Biochemist: The target is a sigma-70 family RNA polymerase sigma factor from Actinomycetes.

Its sequence is: MAPSSARLPRALPRHGTGEPEREAALARLFELHYTSMLRLAALLGADDPENIVAEAYYEIYRKWRKLRDADRAESYLRSVVCNLTRMRIRHLQIVRKHAETPLAEPVASAEYTALLHDDQQALIVALQKLPPRQREALVLRHWMGLKEGEIAKAMGISAGSVKTHTARGIAALTQVMENRR

The starting minibinder is: MSEFDEDLSDDEYYKKIREEAEEYIESGDVKSIEELAEKFIEKYGEEGKIILYIMLIMRPPSLFP

Co-folded model of the target and the binder:
């Protein structure tokens, strides 16, 4: 959760000048997208989605002067969340490898799993077992509803690669779910 | 569906599937995810069920009456 300063004195330096308007826009971006970015990070496999999203918003705040509108800011936020999550997963794999720690834990966010139907719970488990790029493509395409170009931008890969990862991910999940009946 | 516009045909196809699912949910015509999944299997095959389930992961309970 981004810091709140609702109790702080409002010593705004300028009316209508850049910094207060940009801070208001960032706060609106947070209110609009925090929950969806949290869920995105969790679905992508983050072990601490709140930390991923907090860091993503900090990066946006630092680079705010370059952002022109809400759509570009949201697109950038998605890219940062995807990148940070991927980096975190890779880091945990390296630490696990050096520490010889058993690969014990599936990445299962249980936040609302008690409200899910049996097949949906199984799908979440299967999704977390996919190769990371396939999981990213499916979540961005079908859960978030992004167009192919937006997915490619968020993942930092070509549109052709998005098609390939999506197709392979769907095929893998279909086979897993058919085995369950 | 346009066979010559690779990006737009996939994007439009999945948009239609998403809109159909949202319409069923908003209308209250289905009583459960399983019922909606059976309708999507009939229209789109097992892939349709998978897409539907991905769309609905972590949705608030208020999406189903």
């Amino acid at each position: 959760m981004a810091p709140s300063s609702a109790r702080l004195p409002r010593a705004l330096p300028r009316h209508g000048t850049g910094e207060p308007e940009r801070e208001a826009a960032l706060a609106r971006l947070f209110e609009l997208h925090y929950t969806s970015m949290l869920r995105l990070a969790a679905l992508l496999g983050a072990d601490d989605p709140e930390n991923i999203v907090a860091e993503a918003y900090y990066e946006i705040y630092r680079k705010w002067r370059k952002l022109r509108d809400a759509d570009r800011a949201e697109s950038y936020l998605r890219s940062v969340v995807c990148n940070l999550t991927r980096m975190r997963i890779r880091h945990l794999q390296i630490v696990r490898k050096h520490a010889e720690t058993p690969l014990a834990e599936p990445v299962a966010s249980a936040e609302y799993t008690a409200l899910l139907h049996d097949d949906q719970q199984a799908l979440i488990v299967a999704l977390q077992k996919l190769p990371p790029r396939q999981r990213e493509a499916l979540v961005l395409r079908h859960w978030m509803g992004l167009k192919e170009g937006e997915i490619a931008k968020a993942m930092g890969i070509s549109a052709g690669s998005v098609k390939t990862h999506t197709a392979r991910g769907i095929a893998a999940l279909t086979q897993v779910m058919e085995n369950r009946r | 569906m346009s066979e010559f516009d690779e990006d737009l045909s996939d994007d439009e196809y999945y948009k239609k599937i998403r809109e159909e699912a949202e319409e069923y949910i908003e209308s209250g015509d289905v009583k459960s995810i399983e019922e909606l999944a059976e309708k999507f299997i009939e229209k789109y095959g097992e892939e349709g069920k998978i897409i539907l389930y991905i769309m609905l992961i972590m949705r608030p309970p208020s999406l189903f009456p």

Structural biologist: All structures and binding changes here come from computer prediction, not laboratory measurement.

Biochemist: What does Y14K do to the binder?

Structural biologist: Tyr14, in the binder's first helix, rests against the target's Arg141 and His142. With lysine there, the design is predicted to bind far worse. No reliable bound arrangement emerges, so I can only infer that a positive charge is unwelcome beside Arg141. We keep tyrosine.

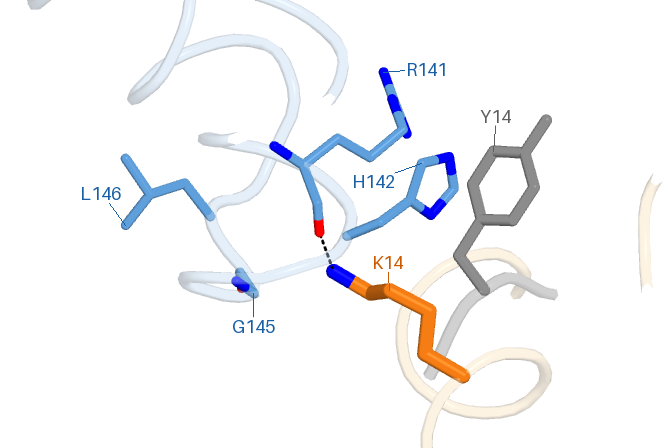
Y14K near the target's Arg141 and His142, with the old side chain gray, the new one orange and target residues blue. Each close-up shows one of several predicted models, with close polar atoms joined by dashes; only those that persist from model to model count as bonds in the text.

Biochemist: What about E6I?

Structural biologist: Glu6 lies in a binder loop and has no consistent contact with the target. Predicted binding is essentially unchanged. Isoleucine doesn't engage the target either, which probably explains the indifference, although the binder's Ile50 picks up contact with the target's Ile170. The parent sequence stays.

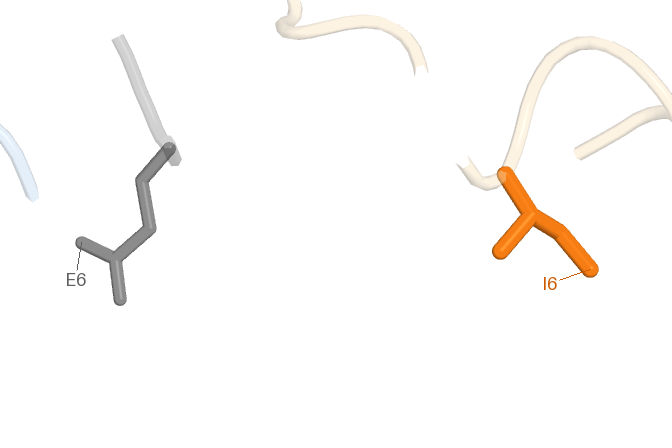
E6I, with the old binder overlaid on the new pose and no target residue near enough to draw.

Biochemist: And P61L, near the binder's C-terminus?

Structural biologist: Pro61 is a loop residue touching the target's Leu115. The predicted effect is neutral. Leucine meets the same partner, apparently trading one nonpolar contact for an equivalent one, so the edit isn't adopted.

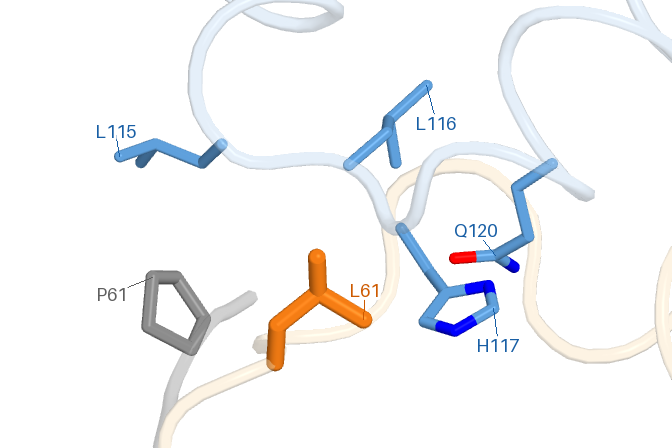
P61L beside the target's Leu115, Leu116 and His117.

Biochemist: How does I50M fare?

Structural biologist: Ile50, in the binder's third helix, sits against the target's Leu123, Leu173, Thr174 and Met177. The mutant is expected to bind about as well as the parent sequence. Methionine exchanges Leu123 for Ile170 and keeps the rest. Elsewhere, the binder's Ile54 reaches the target's Leu173, while its Glu34 loses hold of the target's His117. This largely hydrophobic patch seems to accept either side chain, and isoleucine remains.

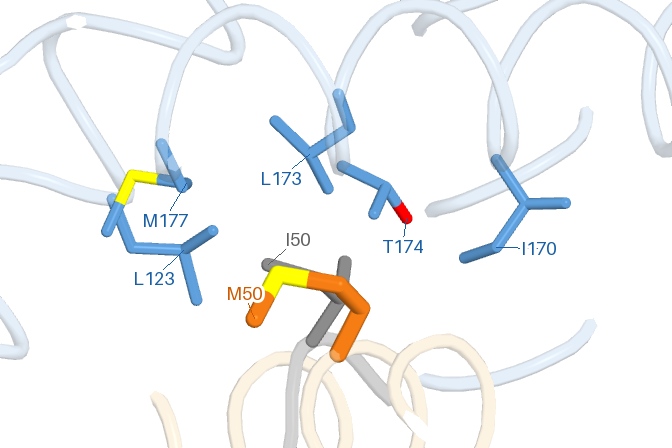
I50M among the target's Leu123, Ile170, Leu173, Thr174 and Met177.

Biochemist: What happens with I54Y?

Structural biologist: Ile54, a turn further along that helix, nestles against the target's Leu138, His142 and Trp143. This mutant is a much poorer predicted binder. Its placement on the target is too uncertain to read contacts from, but a large, rigid ring plausibly fits badly where a compact aliphatic group sat. The edit is dropped.

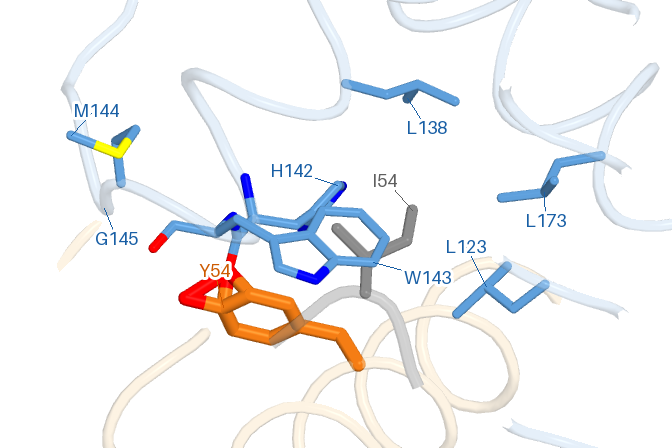
I54Y with the target's Leu138, His142 and Trp143.

Biochemist: What does D11P do?

Structural biologist: Asp11, in the binder's first helix, forms a salt bridge with the target's Arg141, leans on Lys147 and hydrogen-bonds to the backbone of Glu148. Proline is expected to reduce affinity sharply, and the model finds no trustworthy pose. The likely cost is the missing carboxylate, and proline may also disturb the helix. Aspartate stays.

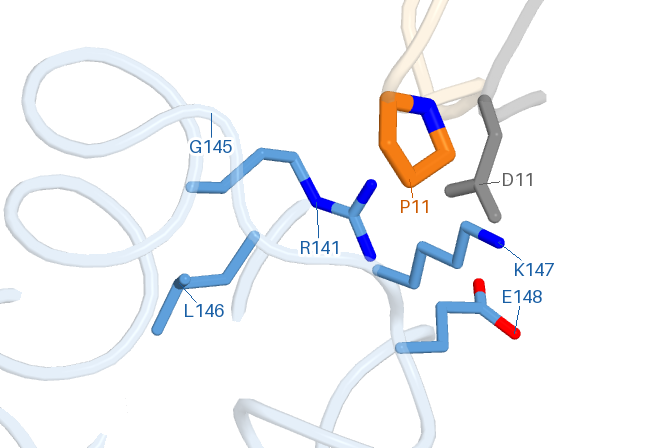
D11P near the target's Arg141, Lys147 and Glu148.

Biochemist: How about the charge reversal E47K?

Structural biologist: Glu47, in the binder's third helix, lies against the target's Ile170. The prediction hardly moves. Lysine makes the same contact, suggesting that the side chain's carbon stretch matters more here than its charge. We continue with the same parent sequence.

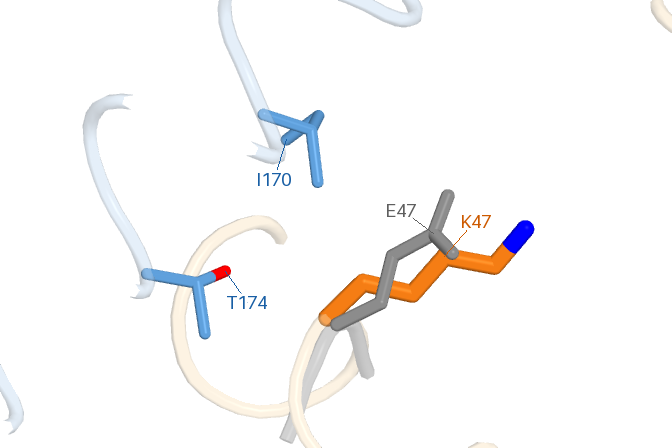
E47K beside the target's Ile170 and Thr174.

Biochemist: And its neighbor, with E46M?

Structural biologist: The binder's Glu46 only grazes the target's Thr174 and Glu178. Here the predicted effect is positive. Methionine settles against Thr174, Met177 and Glu178, so it probably extends the hydrophobic contact along this target helix. It also removes a negative charge near Glu178, and I can't separate those contributions. This mutant becomes the parent sequence.

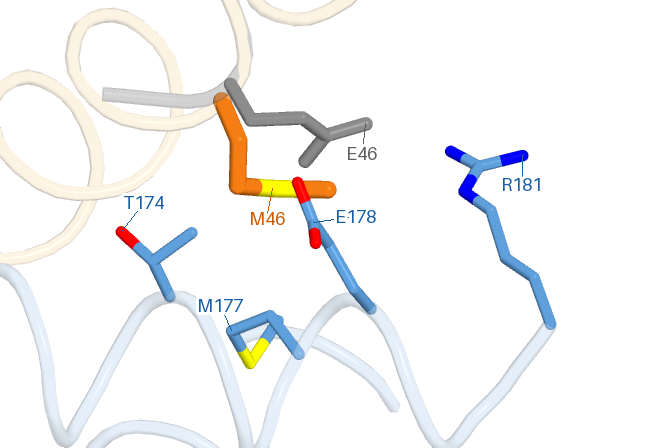
E46M with the target's Thr174, Met177 and Glu178.

Biochemist: With Met46 in place, what does I54W do?

Structural biologist: It replaces the binder's isoleucine that touches the target's Leu138, His142 and Trp143. The mutant is predicted to bind much worse. Tryptophan keeps Leu138 and His142 and reaches Leu123, Leu127 and Leu173, but loses Trp143. The binder's Ile57 shifts from the target's Leu43 toward Leu116 and Gln120, and its Arg18 loses a hydrogen bond to the target's His142 backbone. Taken with the tyrosine result, this suggests that a bulky ring disturbs the surrounding fit, even while making new contacts. Ile54 is retained.

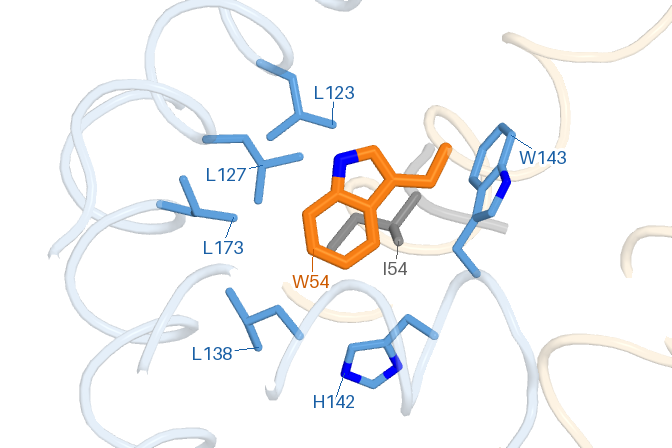
I54W among the target's Leu123, Leu127, Leu138, His142, Trp143 and Leu173.

Biochemist: What about D11L?

Structural biologist: The binder's Asp11 pairs with the target's Arg141, touches Lys147 and bonds to the Glu148 backbone. The predicted effect is strongly negative. Leucine preserves only the Lys147 contact, and the binder's Ile54 also slips off the target's Leu138. Since leucine suits helices, the simplest explanation covering both it and proline is the loss of aspartate's polar interactions. The edit is discarded.

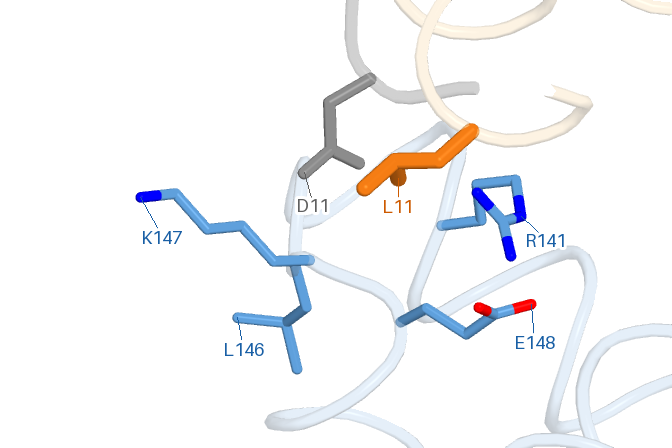
D11L beside the target's Arg141, Lys147 and Glu148.

Biochemist: What follows from Y53A?

Structural biologist: Tyr53, in the binder's third helix, covers the target's Asp119, Gln120 and Leu123. Alanine makes this a poorer predicted binder. It just brushes Leu123, while the binder's Glu34 loses the target's His117 and its Met46 loses the target's Met177. A methyl group is probably too small to fill this space and support the neighboring contacts. The parent sequence is unchanged.

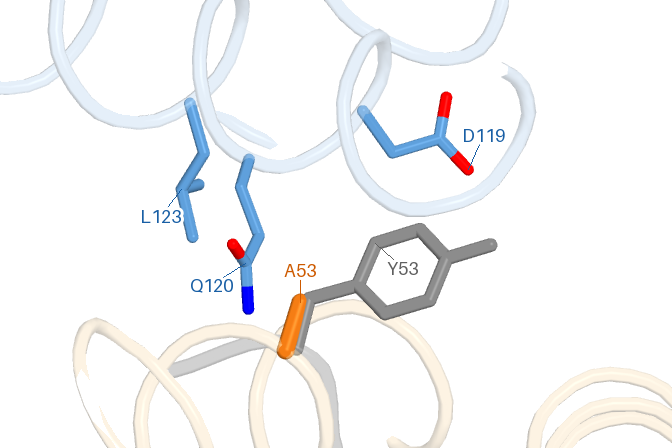
Y53A with the target's Asp119, Gln120 and Leu123.

Biochemist: And M58Y?

Structural biologist: Met58, in the loop after the binder's third helix, contacts the target's Arg39, Leu43 and Tyr112, and its backbone hydrogen-bonds to Tyr112. The edit is expected to enhance affinity. Tyrosine keeps all of that and adds the target's Trp143. The binder's Tyr53 also gains a hydrogen bond from its backbone to the target's Gln120, though its Ile54 loses the target's Leu138. I infer that this site has room for a ring, which suits its aromatic and aliphatic neighbors. Tyr58 joins Met46 in the parent sequence.

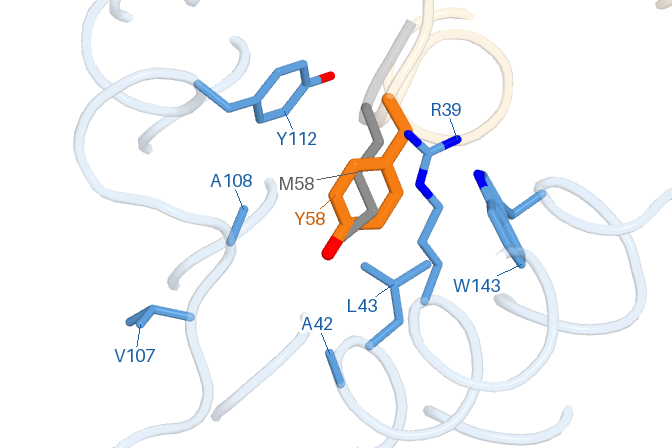
M58Y among the target's Arg39, Leu43, Tyr112 and Trp143.

Biochemist: On that background, what does Y14S do?

Structural biologist: It removes the binder's ring that lies on the target's Arg141 and His142. Predicted affinity stays about level. Serine scarcely reaches either residue, but the backbone of the binder's Asp10 now hydrogen-bonds to Arg141, and its Asp11 presses against the target's Glu148, perhaps compensating. The ring looks dispensable, at least in this parent sequence, which we keep.

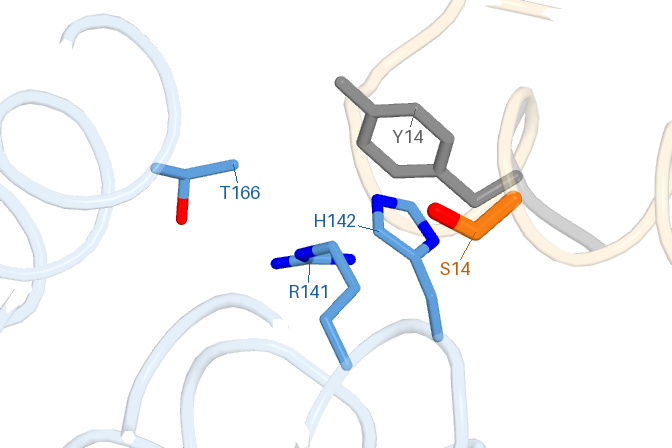
Y14S near the target's Arg141 and His142.

Biochemist: What about Y53L?

Structural biologist: The binder's Tyr53 now touches the target's Asp119, Gln120, Leu123 and Met177, with its backbone bonded to Gln120. No real change in binding is predicted. Leucine preserves everything except the Met177 contact, and the binder's Ile54 gains the target's Leu123. Set beside alanine, this suggests the position needs nonpolar bulk but not necessarily a ring. With no predicted gain, tyrosine stays.

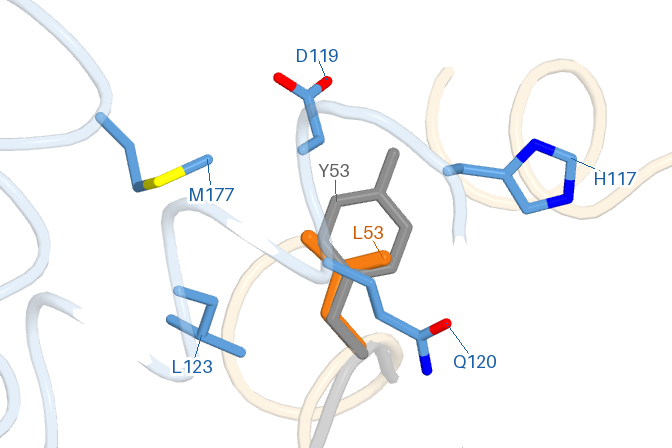
Y53L with the target's Asp119, Gln120, Leu123 and Met177.

Biochemist: And Y14E?

Structural biologist: Again the edit replaces the binder's tyrosine against the target's Arg141 and His142. The mutant is predicted to bind much like the parent sequence. Glutamate touches both residues and hydrogen-bonds to His142, and the binder's Ile54 regains the target's Leu138. Tolerance of serine and glutamate points to lysine's positive charge as its problem, although lysine's result comes from the starting background. This edit isn't carried forward.

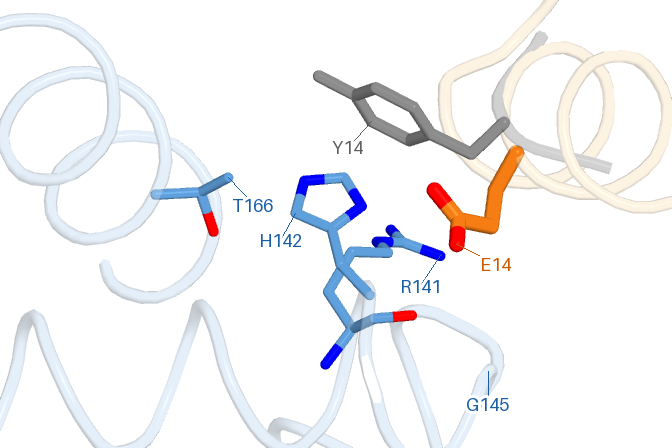
Y14E beside the target's Arg141 and His142.

Biochemist: Which design comes out best overall?

Structural biologist: The one carrying E46M and M58Y. It is a better predicted binder than the starting design, and its interface is modelled with confidence.

Its sequence is: MSEFDEDLSDDEYYKKIREEAEEYIESGDVKSIEELAEKFIEKYGMEGKIILYIMLIYRPPSLFP

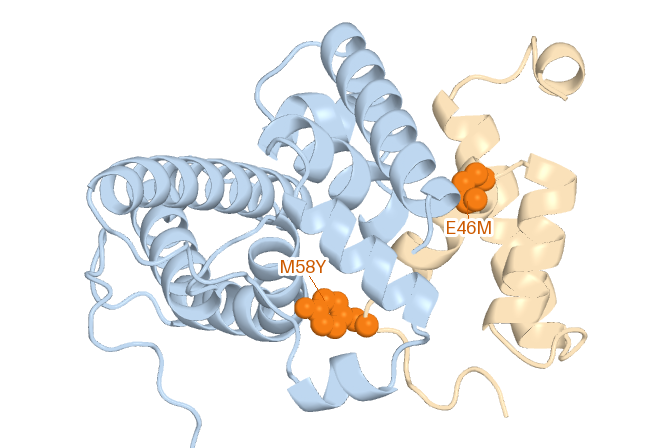
The final complex, with the target pale blue, the binder pale orange and the side chains that differ from the start as orange spheres.

Biochemist: So what does this target want from a binder?

Structural biologist: The predictions favor a largely hydrophobic face on the binder's third helix and following loop. Position 54 does best with compact isoleucine against the target's His142 and Trp143. Position 53 needs a substantial side chain, tyrosine or leucine, over the target's Leu123, while position 50 accepts isoleucine or methionine. The predicted gains come from methionine at 46, reaching the target's Met177, and tyrosine at 58, touching its Arg39, Leu43, Tyr112 and Trp143.

On the binder's first helix, the predictions favor aspartate at 11, paired with the target's Arg141 and the Glu148 backbone. Position 14 tolerates aromatic, small polar or acidic residues, and positions 6, 47 and 61 are indifferent to the edits tried. They argue against lysine at 14, proline or leucine at 11, alanine at 53 and large aromatic rings at 54.